# A minibinder against the response regulator DivK

The starting design was an 88-residue minibinder that laid its β-strands across a largely helical face of DivK, a polar-differentiation response regulator from Betaproteobacteria. Every structure and binding effect described here was inferred by computation rather than observed.

Target sequence: MGRRLLLVEDDERSRRLLVDVLGYYGFEVVSVGSGEEAIEVARRSLPDAALLDIQLPGISGFEVLAALRSMQGTDRLPILAVTASVMHEERARILEAGFDAYVPKPVNIRELTELLQRLLPESGPHDRG

Starting binder: EPFYSLKEALKIYKSDEKILLQLQLLKDKLNDEFEDEVEADVYKIGDNFYLRFEHKGKEVKGVMIDGDLVLFIRDKKTGEKSVQKNKQ

The predicted pose of the binder on its target:
Amino acid sequence: MGRRLLLVEDDERSRRLLVDVLGYYGFEVVSVGSGEEAIEVARRSLPDAALLDIQLPGISGFEVLAALRSMQGTDRLPILAVTASVMHEERARILEAGFDAYVPKPVNIRELTELLQRLLPESGPHDRG
Amino acid sequence: EPFYSLKEALKIYKSDEKILLQLQLLKDKLNDEFEDEVEADVYKIGDNFYLRFEHKGKEVKGVMIDGDLVLFIRDKKTGEKSVQKNKQ
């Protein structure tokens, strides 16, 4: 039910792939190519989660995170970072900034969808089977 | 990321046994799904191959998900979209 994702990815091909795949898994994806657009979209309608590329042209994923967290009702909003770095120091920095998790590049579709399904489970009345 | 035909991609990745197997499987699944030969373009996004082609007035995009070829189809005339999953 509340499964609307804000995807922020400047590479058009990566963005199209993720929109198609995440839609296949039942997520409603709103995708944008810049941090500035992401903030504008979120102001109009908050997503249920956000997936932010850390390295964006213009404002960075860290700046988008800060802007999203400044909005009312976002304290518990899952915000995930997409990052090429898996170094311990970078992971710590991501979590200290207030991201709820990170997703390493290259994106593993199965791992990403499993993570998102844990954060945004389907909440149907007959979800037993 | 460069954009290659499936035939070109098979040549580019001929020395990578794991990738070559993935591309061959993709080619086989395309041939099973479409009786006509289709000239698909592919590109690698991380560990994934994303394919694209046109067939009988439809735009077709595809990706391997959990060993299955999933096709995202858009009718170019009407804009109607559908999703097709092989092997069920």

The binder's Ile45, Tyr50 and Val63 covered target Leu17, while its Ile65, Val70 and Phe72 gathered around target Tyr24. Charged target residues, including Arg13, Arg16 and Asp20, flanked this hydrophobic stretch. Each candidate was built from the working design, meaning the best so far, and compared with it.

## The N-terminus and the Tyr24 patch

The first candidate changed glutamate 1 to leucine and phenylalanine 3 to tyrosine. Glu1 had made a backbone hydrogen bond to target Arg13, and Phe3 had rested against the same arginine. The mutations were predicted to compromise affinity. No reliable binding arrangement emerged, and neither change could be blamed individually.

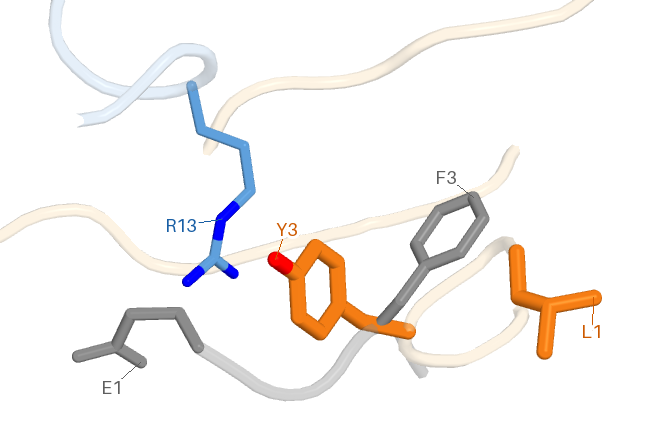
Glutamate 1 to leucine and phenylalanine 3 to tyrosine near target Arg13, with old side chains gray, new ones orange and target residues blue. Dashes in these pictures mark polar contacts in a single prediction; the discussion ignores those that don't recur across predictions.

Next came glycine 46 to tryptophan, asparagine 48 to isoleucine and phenylalanine 72 to histidine. Gly46 had grazed target Pro106, Asn48 had hydrogen-bonded to the target's Val107 backbone and touched Ile109, and Phe72 had lain against target Asp20 and Tyr24. Judged against the working design, predicted binding was greatly diminished. The binder found no dependable position; added loop bulk, a lost hydrogen bond or the more polar ring could each have contributed.

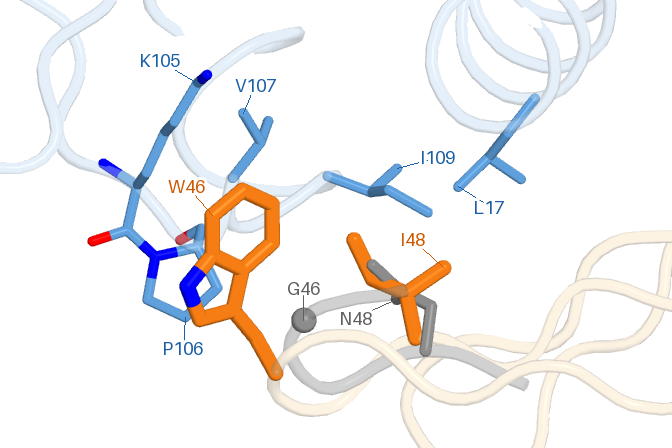
Glycine 46 to tryptophan and asparagine 48 to isoleucine, overlaid on the earlier pose near target Pro106, Val107 and Ile109.

Phenylalanine 72 to tyrosine then changed only the ring lying against target Asp20 and Tyr24. Under this variant, the modelled interaction was strongly disfavoured, with no clear placement. The site may have lacked room or a hydrogen-bonding partner for the added hydroxyl.

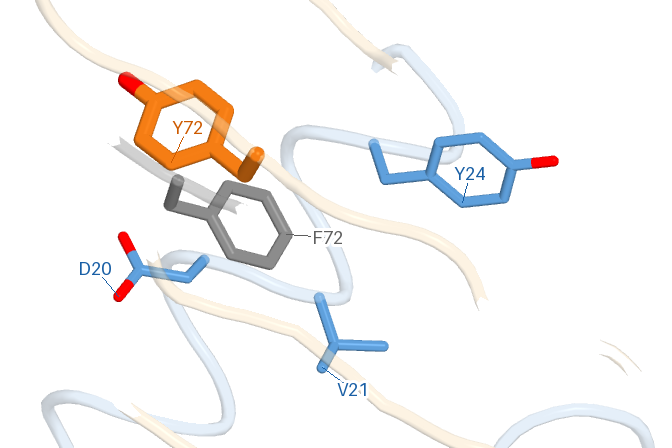
Phenylalanine 72 to tyrosine beside target Asp20, Val21 and Tyr24.

## The strands across the target helix

The next candidate combined isoleucine 45 to tyrosine, lysine 61 to leucine and isoleucine 65 to leucine. On the target, Ile45 had touched Arg13, Ser14 and Leu17, Lys61 had formed a salt bridge with Asp20, and Ile65 had covered Val21, Tyr24 and Tyr25. The computed verdict was stabilizing for binding, and this became the working design.

The binder shifted: Tyr45 met target Ser14, Leu17 and Val107, Leu61 met Leu17, and Leu65 kept Val21 and Tyr24. Binder Glu59 gained a salt bridge to target Arg16, though binder Arg74 also approached that positive charge, and Phe72 reached target Val21. Better hydrophobic coverage plausibly outweighed the loss of both Lys61's and Tyr50's polar bonds to target Asp20, but no mutation was isolated.

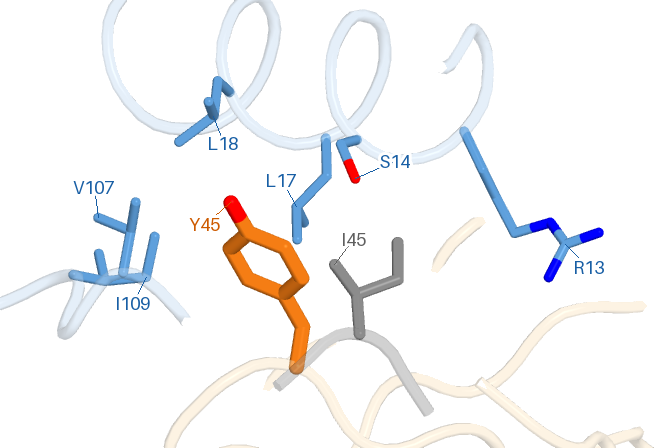
Isoleucine 45 to tyrosine among target Ser14, Leu17 and Val107.

Asparagine 48 to leucine, leucine 65 to glycine and arginine 74 to glutamine followed. Asn48 had only brushed target Ile109, Leu65 had covered target Val21 and Tyr24, and Arg74 had sat near target Arg16. For the target, this combination was predicted to be highly unfavorable. No credible complex emerged, perhaps because glycine removed hydrophobic packing and loosened the strand.

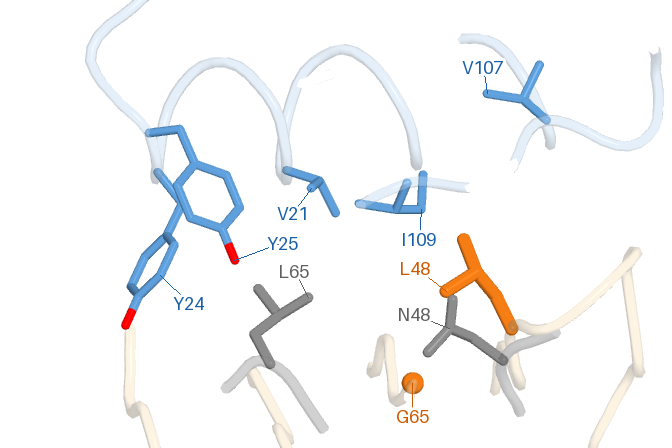
Leucine 65 to glycine and asparagine 48 to leucine, overlaid on the earlier pose near target Val21, Tyr24 and Ile109.

Phenylalanine 72 to leucine replaced the ring now contacting target Asp20, Val21 and Tyr24. The mutation was predicted to compromise affinity severely, leaving the binder's placement uncertain. Together with the tyrosine result, this suggested a need for a flat, nonpolar ring rather than just any hydrophobic group.

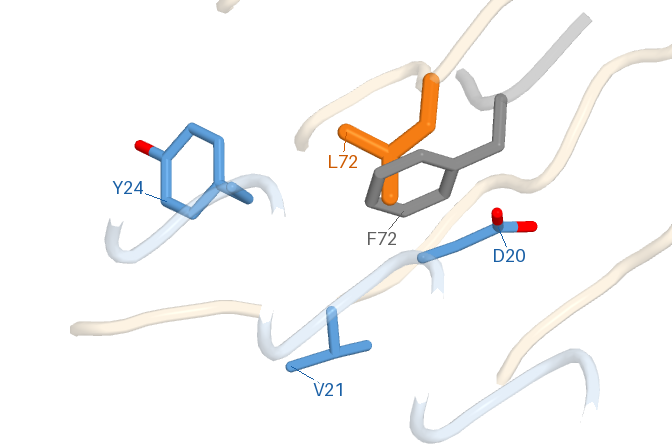
Phenylalanine 72 to leucine beside target Asp20, Val21 and Tyr24.

Another candidate carried tyrosine 43 to leucine, glycine 46 to proline, glutamate 59 to valine and arginine 74 to histidine. Tyr43 had leaned on target Arg13 and Gly46 had skimmed target Pro106, while Glu59 paired with target Arg16 and Arg74 lay near it. Relative to the working design, these conferred much weaker computed binding. No trustworthy arrangement appeared. Valine could not keep the salt bridge, and proline may have distorted the loop.

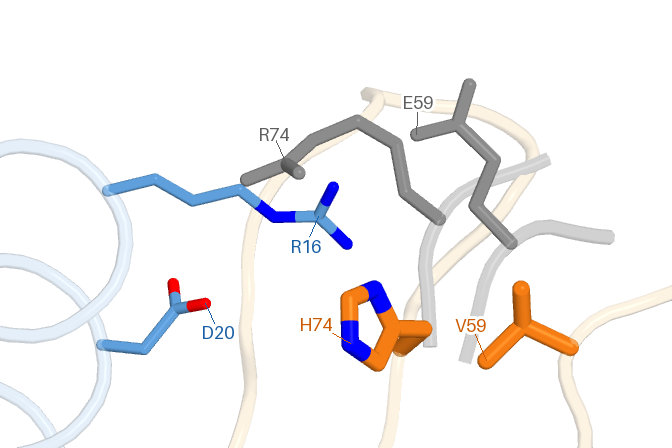
Arginine 74 to histidine and glutamate 59 to valine, overlaid on the earlier pose near target Arg16 and Asp20.

Phenylalanine 3 to tyrosine, leucine 61 to tryptophan, aspartate 66 to tyrosine and phenylalanine 72 to tyrosine came next. Phe3 had touched target Arg13, Leu61 target Leu17, and Phe72 the patch around target Tyr24; Asp66 had bonded to target Tyr25 and Arg110. With this variant, interaction was expected to be heavily disfavoured. The binder had no settled position, as with Tyr72 alone, so little could be learned about the other mutations.

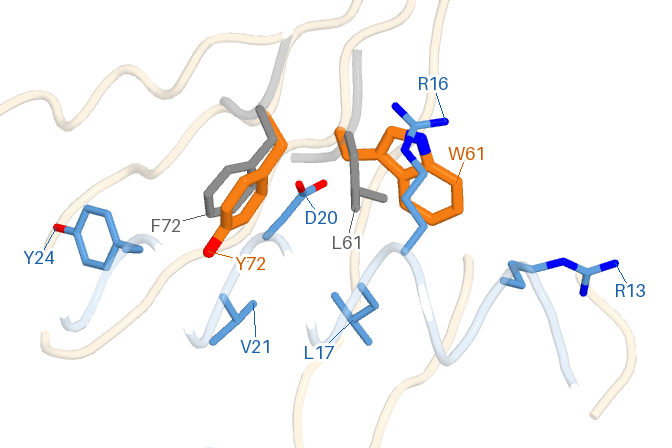
Phenylalanine 72 to tyrosine and leucine 61 to tryptophan, overlaid on the earlier pose near target Leu17, Asp20 and Tyr24.

## Packing around Leu17, Tyr24 and Tyr25

Valine 70 to leucine enlarged a side chain resting on target Tyr24. The prediction was that it destabilized binding. Leu70 still touched that ring, but binder Leu65 lost it, and Asp66 lost its hydrogen bond to target Tyr25. The extra length probably displaced its neighbours.

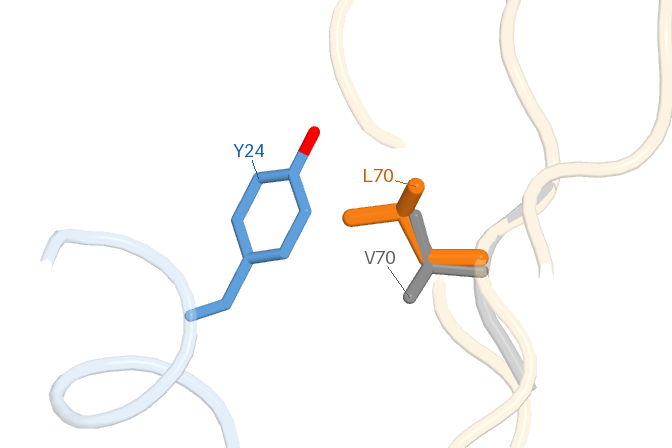
Valine 70 to leucine against target Tyr24.

Tyrosine 45 to methionine, tyrosine 50 to valine and leucine 65 to phenylalanine were tried together. Both tyrosines had touched target Leu17, with Tyr45 also reaching Ser14 and Val107, and Leu65 had covered target Val21 and Tyr24. The modelled effect on binding was unfavorable. Met45 traded target Ser14 for Ile109, Val50 kept Leu17, and Phe65 added Tyr25 and Ile109. Binder Asp66 again lost its hydrogen bond, which, along with the missing tyrosine rings, may have outweighed the broader contact.

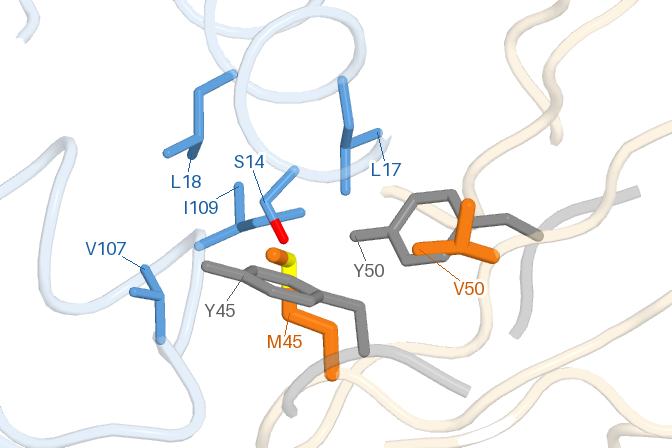
Tyrosine 45 to methionine and tyrosine 50 to valine near target Leu17, Val107 and Ile109.

The following candidate changed phenylalanine 3 to tyrosine, glycine 46 to leucine, asparagine 48 to threonine and phenylalanine 72 to threonine. Phe3 had met target Arg13, Gly46 and Asn48 had lightly touched target Pro106 and Ile109 respectively, and Phe72 had spanned target Asp20, Val21 and Tyr24. These mutations sharply reduced predicted affinity and gave no convincing complex. Losing the ring at 72 was a likely contributor.

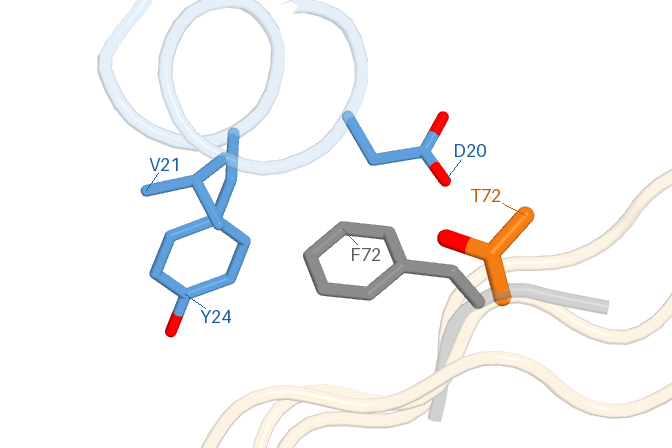
Phenylalanine 72 to threonine, overlaid on the earlier pose beside target Asp20, Val21 and Tyr24.

Then came tyrosine 43 to glutamine, tyrosine 45 to lysine, valine 70 to methionine and phenylalanine 72 to tyrosine. The tyrosines had covered target Arg13, Ser14, Leu17 and Val107, and the other two had met target Tyr24. Compared with the working design, predicted binding was far poorer, and the placement was unresolved. Tyr72 might have sufficed to explain this, though lysine also seemed ill suited to the hydrophobic surroundings of position 45.

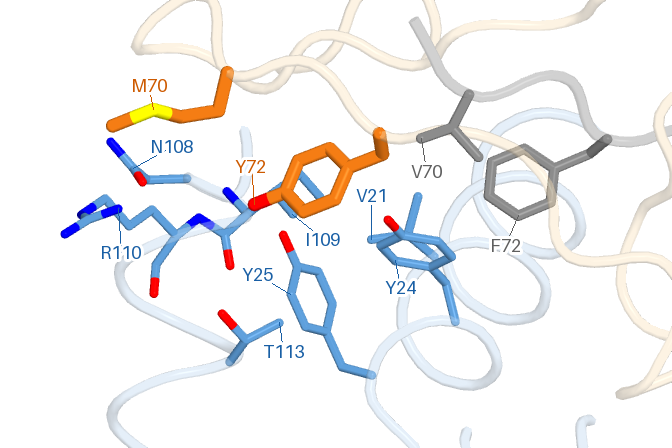
Phenylalanine 72 to tyrosine and valine 70 to methionine, overlaid on the earlier pose near target Val21, Tyr24 and Tyr25.

Aspartate 66 to tyrosine, on its own, replaced the hydrogen-bonding partner of target Tyr25 and salt-bridge partner of target Arg110. Under this variant, the computed interaction was disfavoured. Tyr66 lay against both residues, but that packing apparently did not repay the lost polar bonds.

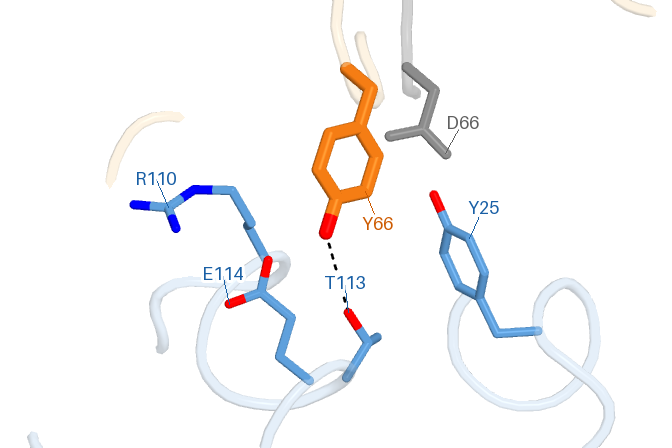
Aspartate 66 to tyrosine beside target Tyr25 and Arg110.

## The Arg13 and Arg16 edge

The next set was phenylalanine 3 to tyrosine, tyrosine 45 to phenylalanine, glutamate 59 to histidine and leucine 61 to glycine. Phe3 had contacted target Arg13, Glu59 had paired with target Arg16, and Tyr45 and Leu61 had shared target Leu17. The verdict from modelling was strongly destabilizing, with no reliable binding mode. Removing the salt bridge and Leu61's packing together may have been responsible.

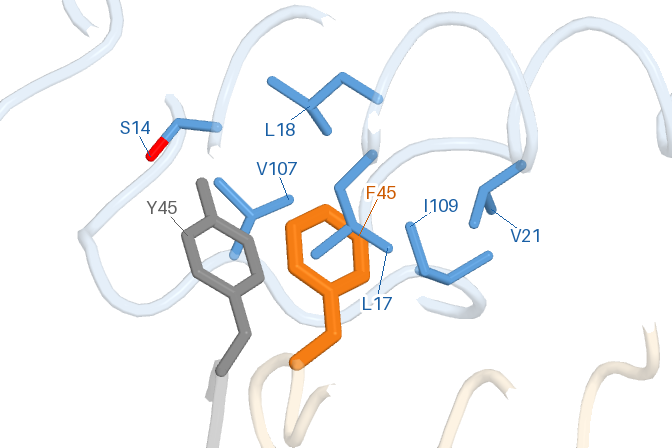
Tyrosine 45 to phenylalanine near target Ser14, Leu17 and Val107.

Phenylalanine 3 to glutamate swapped the ring on target Arg13 for an acid. This was predicted to be favorable for binding and was carried forward. Glu3 made only slight contact with the arginine, while binder Leu65 gained target Tyr25 and Asp66 lost its salt bridge to target Arg110. The contacts did not clearly explain the gain, though longer-range attraction to Arg13 was plausible.

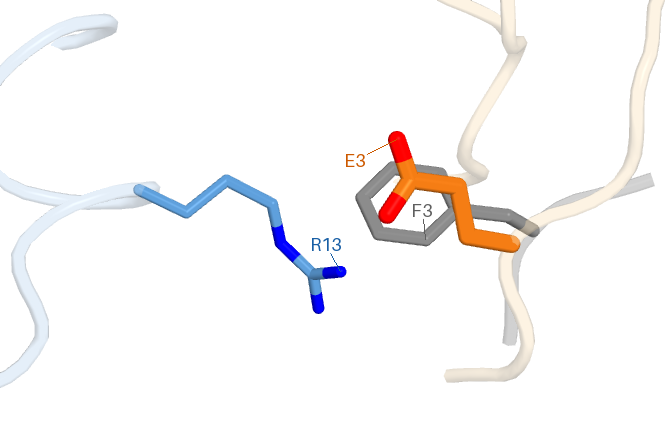
Phenylalanine 3 to glutamate near target Arg13.

Glutamate 1 to glutamine, glutamate 37 to aspartate, tyrosine 43 to leucine and phenylalanine 49 to leucine followed. Glu1 had grazed target Arg13 and Tyr43 had rested on it; the other two had no lasting target contact. The mutations boosted predicted affinity and joined the working design. Gln1 met target Pro106, Leu43 met Leu17, Tyr45 reached Leu18, and binder Asp47 engaged target Asn108 and the Ile109 backbone. Although Leu61 left target Leu17 and Leu65 left Val21, closer engagement of the target loop may have helped. No single mutation could be credited.

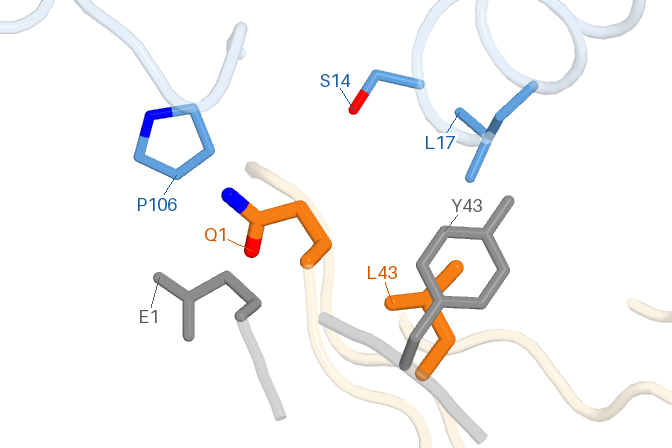
Glutamate 1 to glutamine and tyrosine 43 to leucine near target Ser14, Leu17 and Pro106, with the old binder overlaid on the new pose.

Phenylalanine 34 to tyrosine was paired with arginine 52 to phenylalanine. Phe34 had no persistent target contact, and Arg52 had sat close to the like-charged target Arg13. Judged against the working design, the pair conferred improved computed binding and was kept. Phe52 settled against target Arg13 and Leu17, binder Asp41 gained a salt bridge to Arg13, and Tyr45 hydrogen-bonded to the target's Val107 backbone, while Asp47 lost loop contacts. Replacing repulsion with packing was the likeliest explanation, although Tyr34, still without steady contact, was not tested separately.

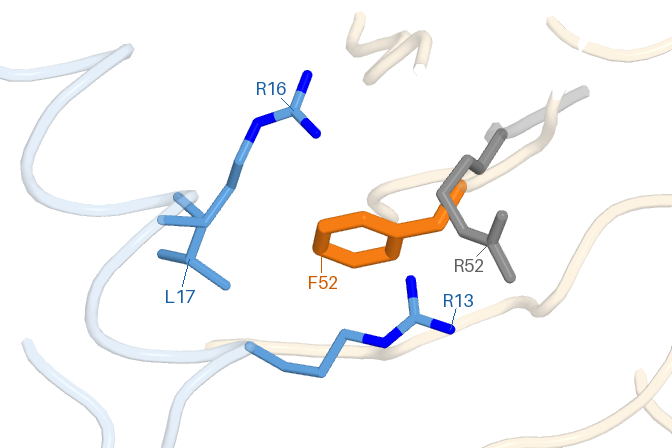
Arginine 52 to phenylalanine among target Arg13, Arg16 and Leu17.

## The whole interface

That candidate was the best overall, with a confidently modelled interface and far better predicted binding than the start.

Final binder: QPEYSLKEALKIYKSDEKILLQLQLLKDKLNDEYEDDVEADVLKYGDNLYLFFEHKGKEVLGVMLDGDLVLFIRDKKTGEKSVQKNKQ

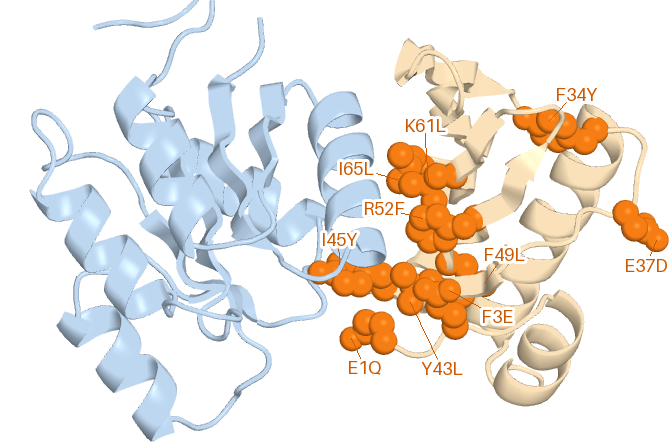
The final complex, with the target pale blue, the binder pale orange and side chains that differ from the start as orange spheres.

The predictions favored a hydrophobic centre with matched charges around it. Over target Leu17, the binder placed aromatic Tyr45, Tyr50 and Phe52 alongside Leu61, with Tyr45 also bonding to the target's Val107 backbone. Around target Val21 and Tyr24, the preferred combination was phenylalanine at 72, compact valine at 70 and leucine at 65. At the rim, acids suited the target: Glu3 and Asp41 paired with its Arg13, Glu59 with its Arg16, Asp47 with its Asn108 and Asp66 with its Tyr25.

The predictions argued most clearly against replacing binder Phe72, lengthening Val70 or trading Asp66 for a ring. With less certainty, since the mutations came in groups, they also discouraged positive charge facing target Arg13, glycine at the strand's packing positions, loss of Glu59 and substitution of Gly46.